A methionine on a loop of the target, a DUF305 domain-containing protein from Cyanophyceae, lay beneath the second helix of a 63-residue minibinder, with several more methionines nearby. Nothing here was measured at the bench: the structures and the effects of the mutations alike came from prediction.

Target sequence: MSMPDHAMTMNLGPKDDEFDLRFIDGMILHHQGAITMANSALQNSQRPEVKELAQNIIKAQESEISRMQTWRQTWYPQASADPIMYDAQMGHTMEMSSEMQSSMRMDGDLGKADDEFDLRFINGMIPHHDGALVMAKEALKNSDRPEIQQVSNDILRTQQAEIDLMNQWKKDWYGQ

Starting binder: QRSERVDEFLRYYERQIRRLIRNGGSNYFIMQYILMRAYHNFGLDEDEAQELRREVRRLLRRR

Predicted structure:
């Protein structure tokens, strides 16, 4: 079995009847983490550009969460309220433990409002966005649902543009 | 004492961990990144993740 690429791989499992459920549950948790970090930026960034990006992230990702919750209820009305994932070792779907859920959020304390807050935000949010891009790419391969394909294409376009913007700010503001 | 899969994980991700440290990531964020990769990319179980957590804590104490 090949080892996954450090930045570019997330294992949502094979194309099967539960793929879309695993995608939804992982992506909802991941979005919730992005929203947490974006709310921190609204509180702690002193740059209007970062606050505007944070507002856009919250708006887009809350809309995406709401749609995915509706799809989950519509397509999987018998599914557990607990989020699920793929167990690559056992080859089947399993419920996420609390630690697995927390790690999927991939958020963290970005600390106090200081001159480096925006650098910490950028350095946290870029890898976070990379995870969403990987999940969206897997969904384009493994989902036949137009709704999942559309949200995945929206994520790929929008979050890549946000990564590019944050990389430019890293150069412009911090010389990195 | 470490399991073979935890050693393999560390060989694959240690450079990325160091990059996150160089970029000023908090210890908590770096741990969350690692646990995400452990559970959702590598498929470690909870006992292996606890072993990995101990090793990552050692790396983070050196900053």
């Amino acid at each position: 079995m090949s080892m996954p690429d450090h930045a570019m791989t997330m294992n949502l499992g094979p194309k099967d009847d539960e793929f879309d459920l695993r995608f939804i549950d992982g992506m909802i948790l991941h979005h919730q983490g992005a929203i947490t970090m974006a709310n921190s930026a609204l509180q702690n960034s002193q740059r209007p550009e970062v606050k505007e990006l944070a507002q856009n992230i919250i708006k887009a990702q809350e809309s995406e969460i709401s749609r995915m919750q509706t799809w989950r209820q519509t397509w999987y009305p018998q599914a557990s309220a607990d989020p699920i994932m793929y167990d690559a070792q056992m080859g089947h779907t399993m419920e996420m433990s609390s630690e697995m859920q927390s790690s999927m959020r991939m958020d963290g304390d970005l600390g106090k409002a200081d001159d480096e807050f925006d650098l910490r935000f950028i350095n946290g949010m870029i890898p976070h966005h990379d995870g969403a891009l990987v999940m969206a790419k897997e969904a384009l391969k493994n989902s036949d649902r137009p709704e999942i394909q559309q949200v995945s294409n929206d994520i790929l376009r929008t979050q890549q543009a946000e990564i590019d913007l944050m990389n430019q700010w890293k150069k412009d503001w911090y010389g990195q | 004492q470490r399991s073979e899969r935890v050693d393999e994980f560390l060989r694959y991700y240690e450079r990325q961990i160091r990059r996150l440290i160089r970029n000023g990531g908090s210890n908590y964020f770096i741990m969350q990144y690692i646990l995400m990769r452990a559970y959702h990319n590598f498929g470690l179980d909870e006992d292996e993740a606890q072993e990995l957590r101990r090793e990552v804590r050692r790396l983070l104490r050196r900053r």

All mutations were in the binder, and each trial was compared with the baseline, the best design up to that point.

## Trial 1: R19L, L35M, H40L

After R19L, L35M and H40L, the binder showed a predicted gain in affinity over the starting design. On its second helix, H40 had hydrogen-bonded to the target's N11, M100 and S103. L40 instead nestled against target M10, M85 and M104, a greasy pocket that plausibly suits leucine. M35 gave up the leucine's contact with target E99, and position 19 made no lasting contact either way. The binder also shifted, bringing its Q16, Y33 and R37 against target M8. No single mutation could take the credit, and all three were carried forward.

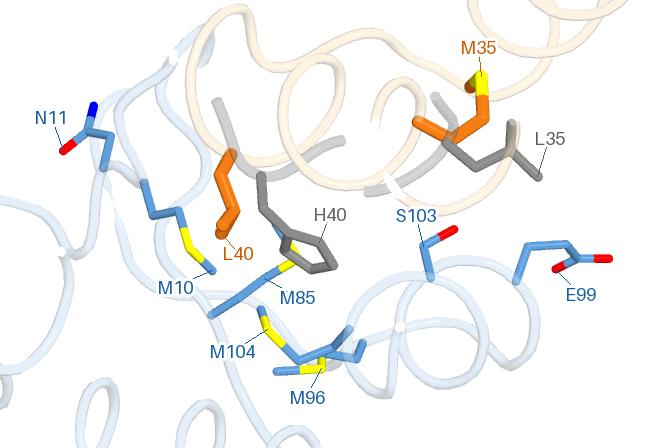
H40L and L35M near target M10, M85, E99 and M104, with old side chains gray, new ones orange and target residues blue. Here and below, any dashes link polar atoms that lie close in one sampled model; some don't hold up in repeat predictions, and the text doesn't count them.

## Trial 2: N23D, Y28F

Carrying N23D and Y28F, the binder was predicted to attach far less firmly. N23 had only grazed target N123, while Y28 had hydrogen-bonded to target S102 and rested on D107 and G108. The variant could not be placed reliably, so the added charge and the missing hydroxyl both remained suspects.

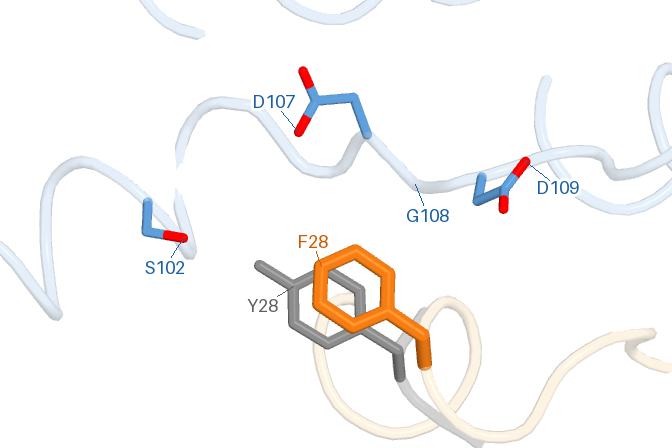
Y28F beside target S102, D107, G108 and D109.

## Trial 3: L40M, N41V

Following L40M and N41V, the modelled binding was weaker. M40 kept target M10 and M104 and made a backbone hydrogen bond with N11, but lost M85. Valine, with no side-chain amide, could not reproduce N41's hydrogen bonds to the backbone of target T9 and N11. The binder shifted and lost contacts with target M8, and the baseline stood.

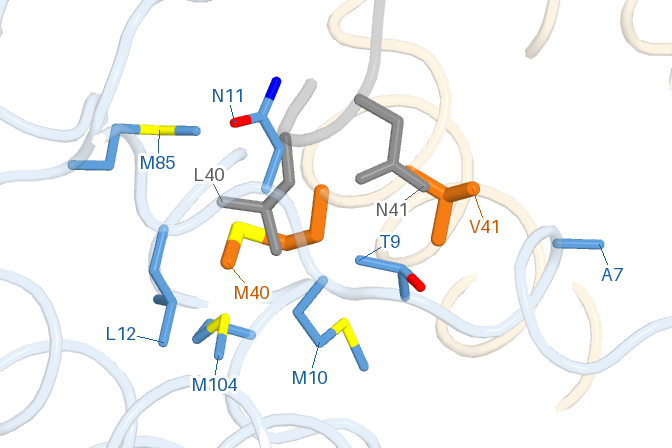
L40M and N41V among target T9, M10, N11, M85 and M104.

## Trial 4: R15M, L40S, N41S

After R15M, L40S and N41S, predicted affinity fell far below the baseline, and no dependable complex emerged. R15 had formed a salt bridge with target D5, which methionine cannot do. Serine was probably too small and polar to replace L40 among the methionines, and too short to mimic N41, but these effects could not be separated.

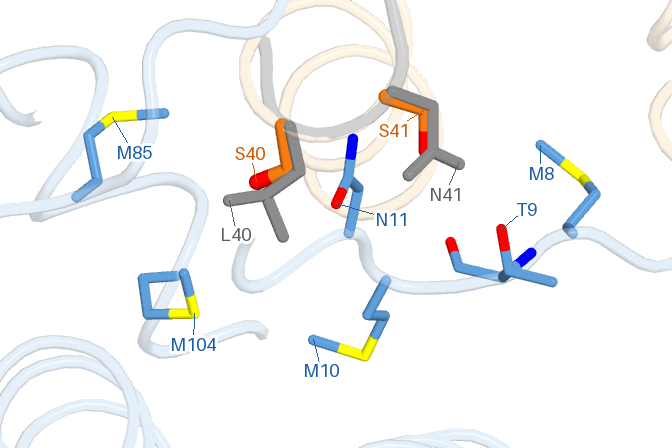
L40S and N41S, laid onto the earlier design's position, near target T9, M10, N11, M85 and M104.

## Trial 5: F29I, R37L

Carrying F29I and R37L, the binder was expected to hold more firmly. F29 had lain against target M106, D107 and G124, whereas I29 met D107 and G108. R37 had leaned on target M8 and M10, while L37 merely brushed T9. These contacts did not explain the gain, though removing a charge beside methionines may have helped. Both mutations joined the baseline.

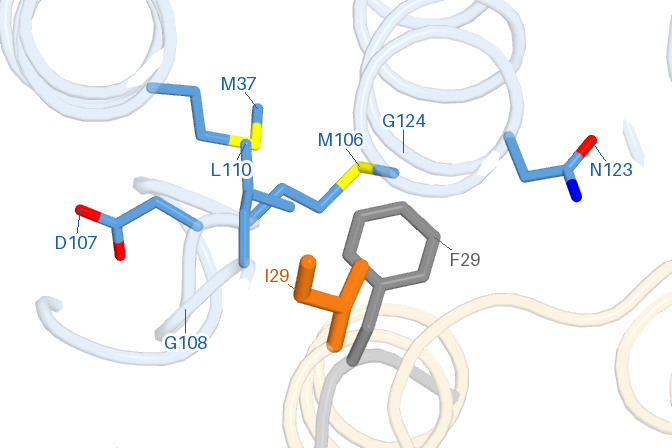
F29I near target M106, D107, G108 and G124.

## Trial 6: Y12H

Following Y12H, the binder was predicted to bind about as strongly as before. On the first helix, Y12 had rested against target H6 and hydrogen-bonded to it through its own backbone. Histidine hardly reached H6, and binder N41 lost its bond to target T9, apparently at little cost. Tyrosine stayed.

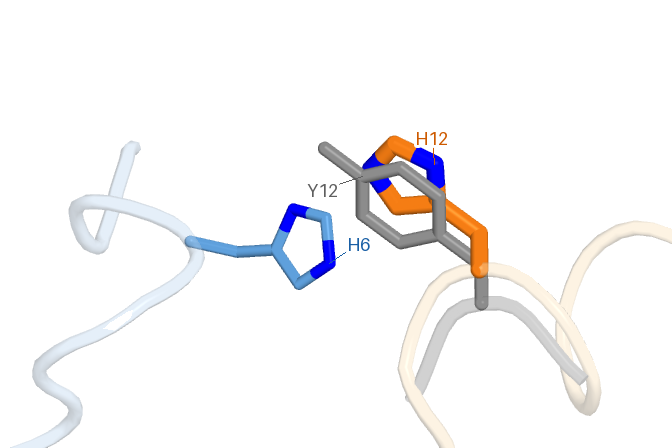
Y12H next to target H6.

## Trial 7: Y13S

After Y13S, the binder showed a computed loss in affinity. Y13 had only skimmed target A7 and T9, and serine made no lasting contact. Binder Y12 also came away from target H6, and Y39 from target E99, so the ring may have helped position the helices. The mutation was dropped.

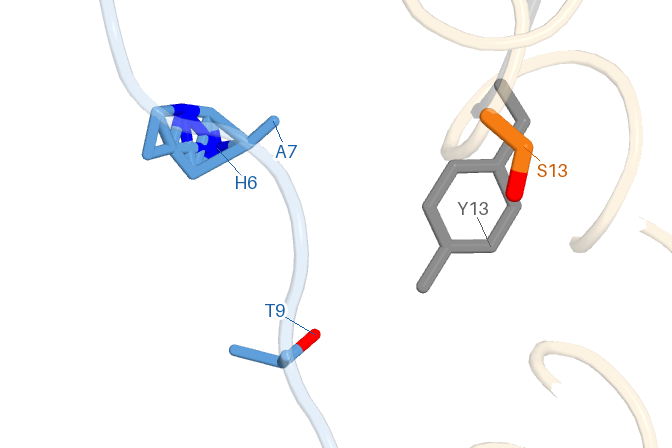
Y13S near target H6, A7 and T9.

## Trial 8: S26P

Carrying S26P, the binder attached more firmly in the model. In the loop before the second helix, serine had just reached target D109, whereas proline settled against N123. Binder I29, Q32 and Y33 gained contacts with target M37, M106 and M10, respectively. Proline restricts the backbone and may have steadied the start of the helix. It was carried forward.

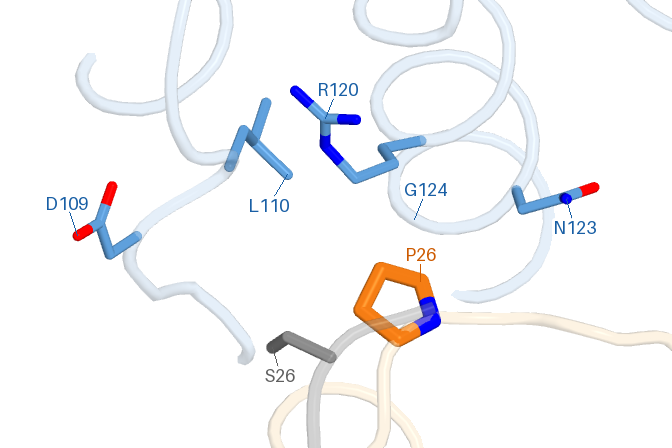
S26P near target D109, N123 and G124.

## Trial 9: Y12K, I29V

Following Y12K and I29V, predicted binding was much weaker, with no trustworthy arrangement of the chains. Y12 had no persistent contact in this baseline, but I29 was seated among target M37, M106, D107 and G124. Shortening it seemed the likelier cause, although the lysine could not be excluded.

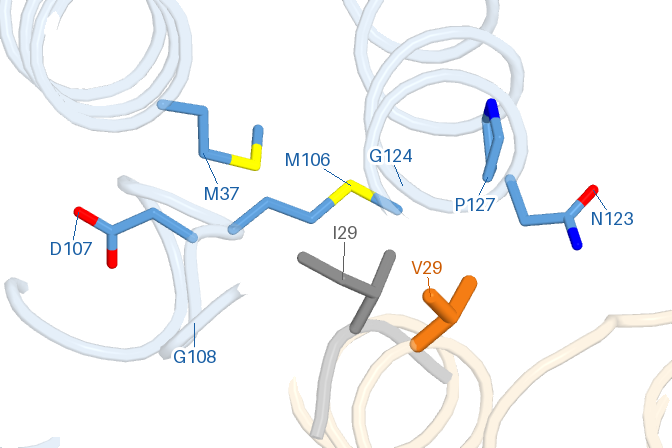
I29V among target M37, M106, D107 and G124.

## Trial 10: Y28F

After Y28F alone, the binder showed a large predicted gain in affinity. The tyrosine had lain along target D107 to D109, hydrogen-bonding to the backbone of G108 and D109. Phenylalanine gave up those bonds and reached target M37 and L110, suggesting that without its hydroxyl the ring could enter a more hydrophobic niche. Binder Q16 also gained a hydrogen bond to the backbone of target H6, while I29 left M37.

Y28F entered the baseline. The result cast suspicion on N23D in trial 2, though the binder had also changed at positions 26, 29 and 37 since then.

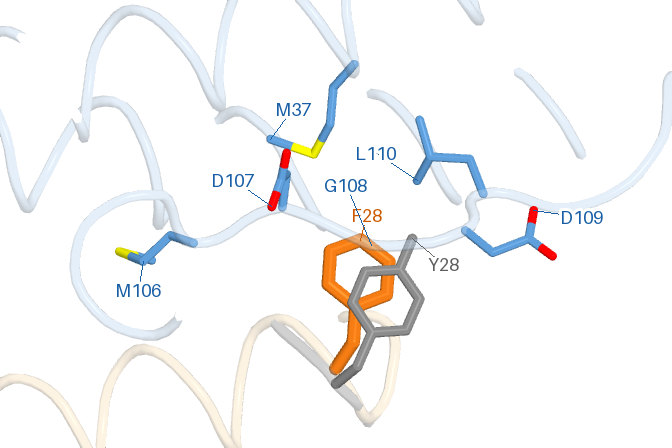
Y28F among target M37, D107, G108, D109 and L110.

## Trial 11: I29V

Carrying I29V alone, the binder was predicted to attach less firmly. Isoleucine had spanned target M106, G124 and P127, and valine, one carbon shorter, no longer reached M106. Binder G24 also lost its backbone hydrogen bond to target N123. The extra reach seemed to matter, consistent with trial 9, and isoleucine stayed.

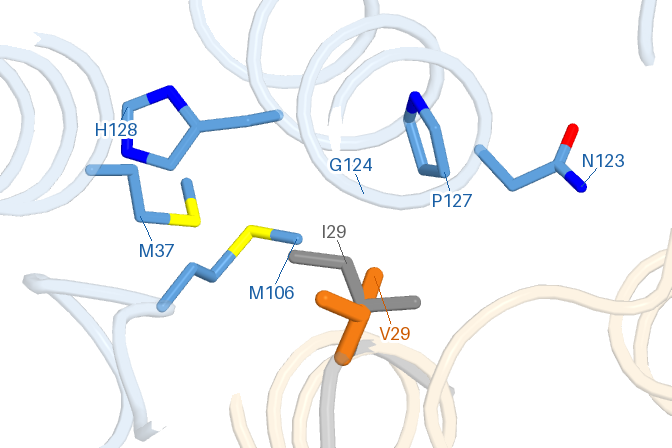
I29V near target M106, G124 and P127.

## Trial 12: Y12E

Following Y12E, modelled binding was about as strong as before. Glutamate lost the tyrosine's packing and backbone hydrogen bond with target H6, and binder Q16 let go of that residue too. As with Y12H, the H6 contact appeared dispensable. The baseline was unchanged.

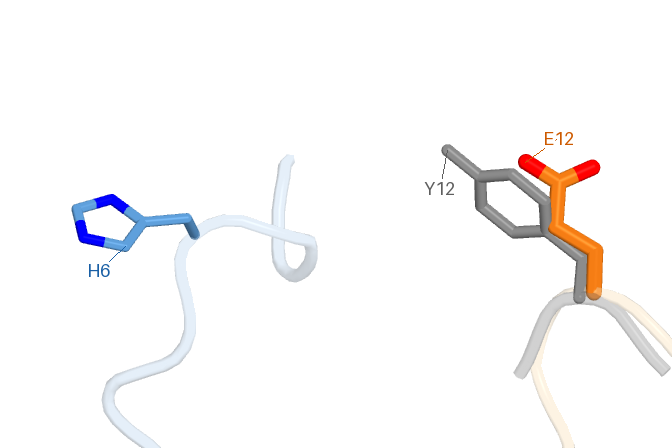
Y12E next to target H6.

## Trial 13: G25V, E46D, R58E

After G25V, E46D and R58E, predicted affinity was roughly on a par with the baseline. V25 reached target P127, where glycine had only grazed N123. On the third helix, the shorter D46 lost the glutamate's hydrogen bond to target S97, and position 58 stayed clear of the target. Small effects may have cancelled, and none of the three was kept.

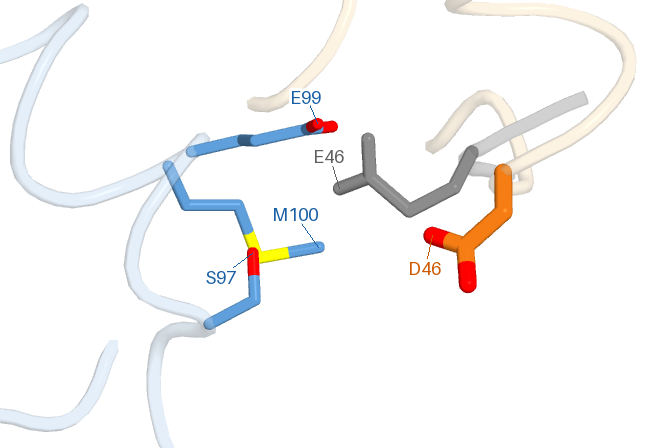
E46D near target S97, E99 and M100.

## Trial 14: G25V

Carrying G25V alone, the binder was expected to attach with about equal firmness. Valine again met target P127, but binder F28 lost target M37 as I29 regained it, so contacts seemed to be traded with no net benefit. This also implied that E46D and R58E together had cost little. Glycine stayed.

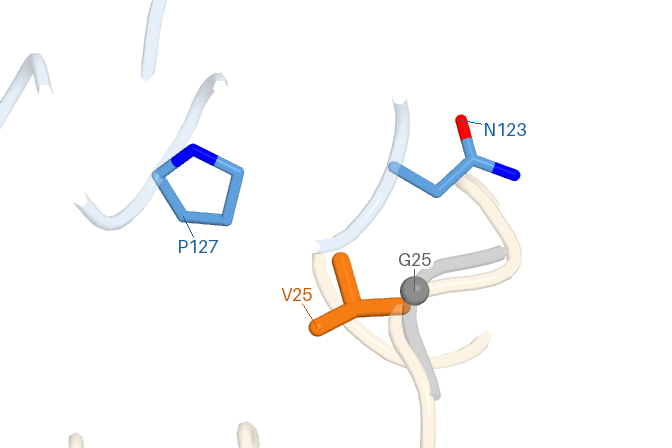
G25V near target N123 and P127.

## Trial 15: Q32Y

Following Q32Y, the binder was predicted to bind far more weakly. From the middle of the second helix, glutamine had hydrogen-bonded to target S102 and S103 while lying against M106. Tyrosine made contact with S103, M104 and M106 but kept neither bond, and binder G24 lost its bond to target N123. A rigid, bulky ring probably fitted this polar spot poorly, and it was not retained.

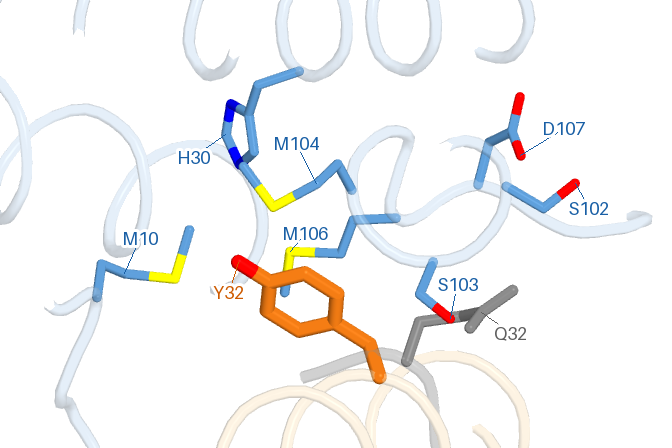
Q32Y among target S102, S103, M104 and M106.

## Trial 16: Q1M, L19K, Q32K

After Q1M, L19K and Q32K, computed affinity was about level with the baseline. Positions 1 and 19 made no lasting contact before or after. K32 kept the hydrogen bond to target S102 and the contact with M106, and exchanged the bond to S103 for a salt bridge and a hydrogen bond with D107. A slender chain with a polar tip apparently could stand in for glutamine. None of these was carried forward.

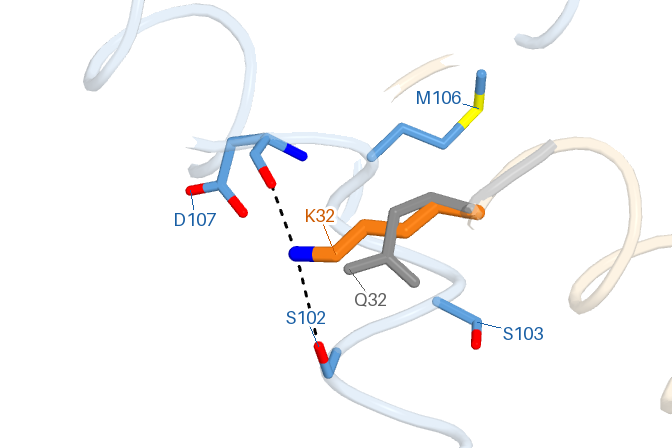
Q32K near target S102, S103, M106 and D107.

## The best design

The best design came from trial 10 and carried R19L, S26P, Y28F, F29I, L35M, R37L and H40L. It was predicted to bind far more strongly than the starting binder, with a confidently modelled interface.

Final binder: QRSERVDEFLRYYERQIRLLIRNGGPNFIIMQYIMMLAYLNFGLDEDEAQELRREVRRLLRRR

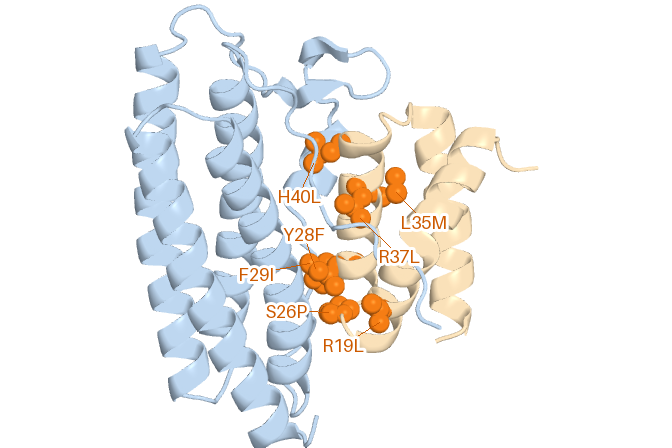
The whole final complex, with the target pale blue, the binder pale orange and side chains that differ from the start as orange spheres.

The predictions favored a second helix that laid hydrophobic side chains across the target's methionines. Binder position 28 did best with phenylalanine against target M37 and L110, and position 29 with isoleucine reaching M106, preceded by proline at 26. Binder Y33, M36, L37 and L40 covered the patch formed by target M8, M10, M85, M104 and M106, although none was varied alone.

Among polar contacts, the models favored a flexible hydrogen-bond donor at binder position 32, facing target S102 and S103. The best design also kept N41 against the target's T9 and N11 backbone, and salt bridges from R15 to target D5 and from R53 to target E99. Binder positions 12 and 25 tolerated the single substitutions tried.

The predictions argued against tyrosine at 28 or 32, valine at 29 and serine at 13. Less certainly, since these came only in combinations, they also disfavored aspartate at 23 and replacing L40 and N41 together.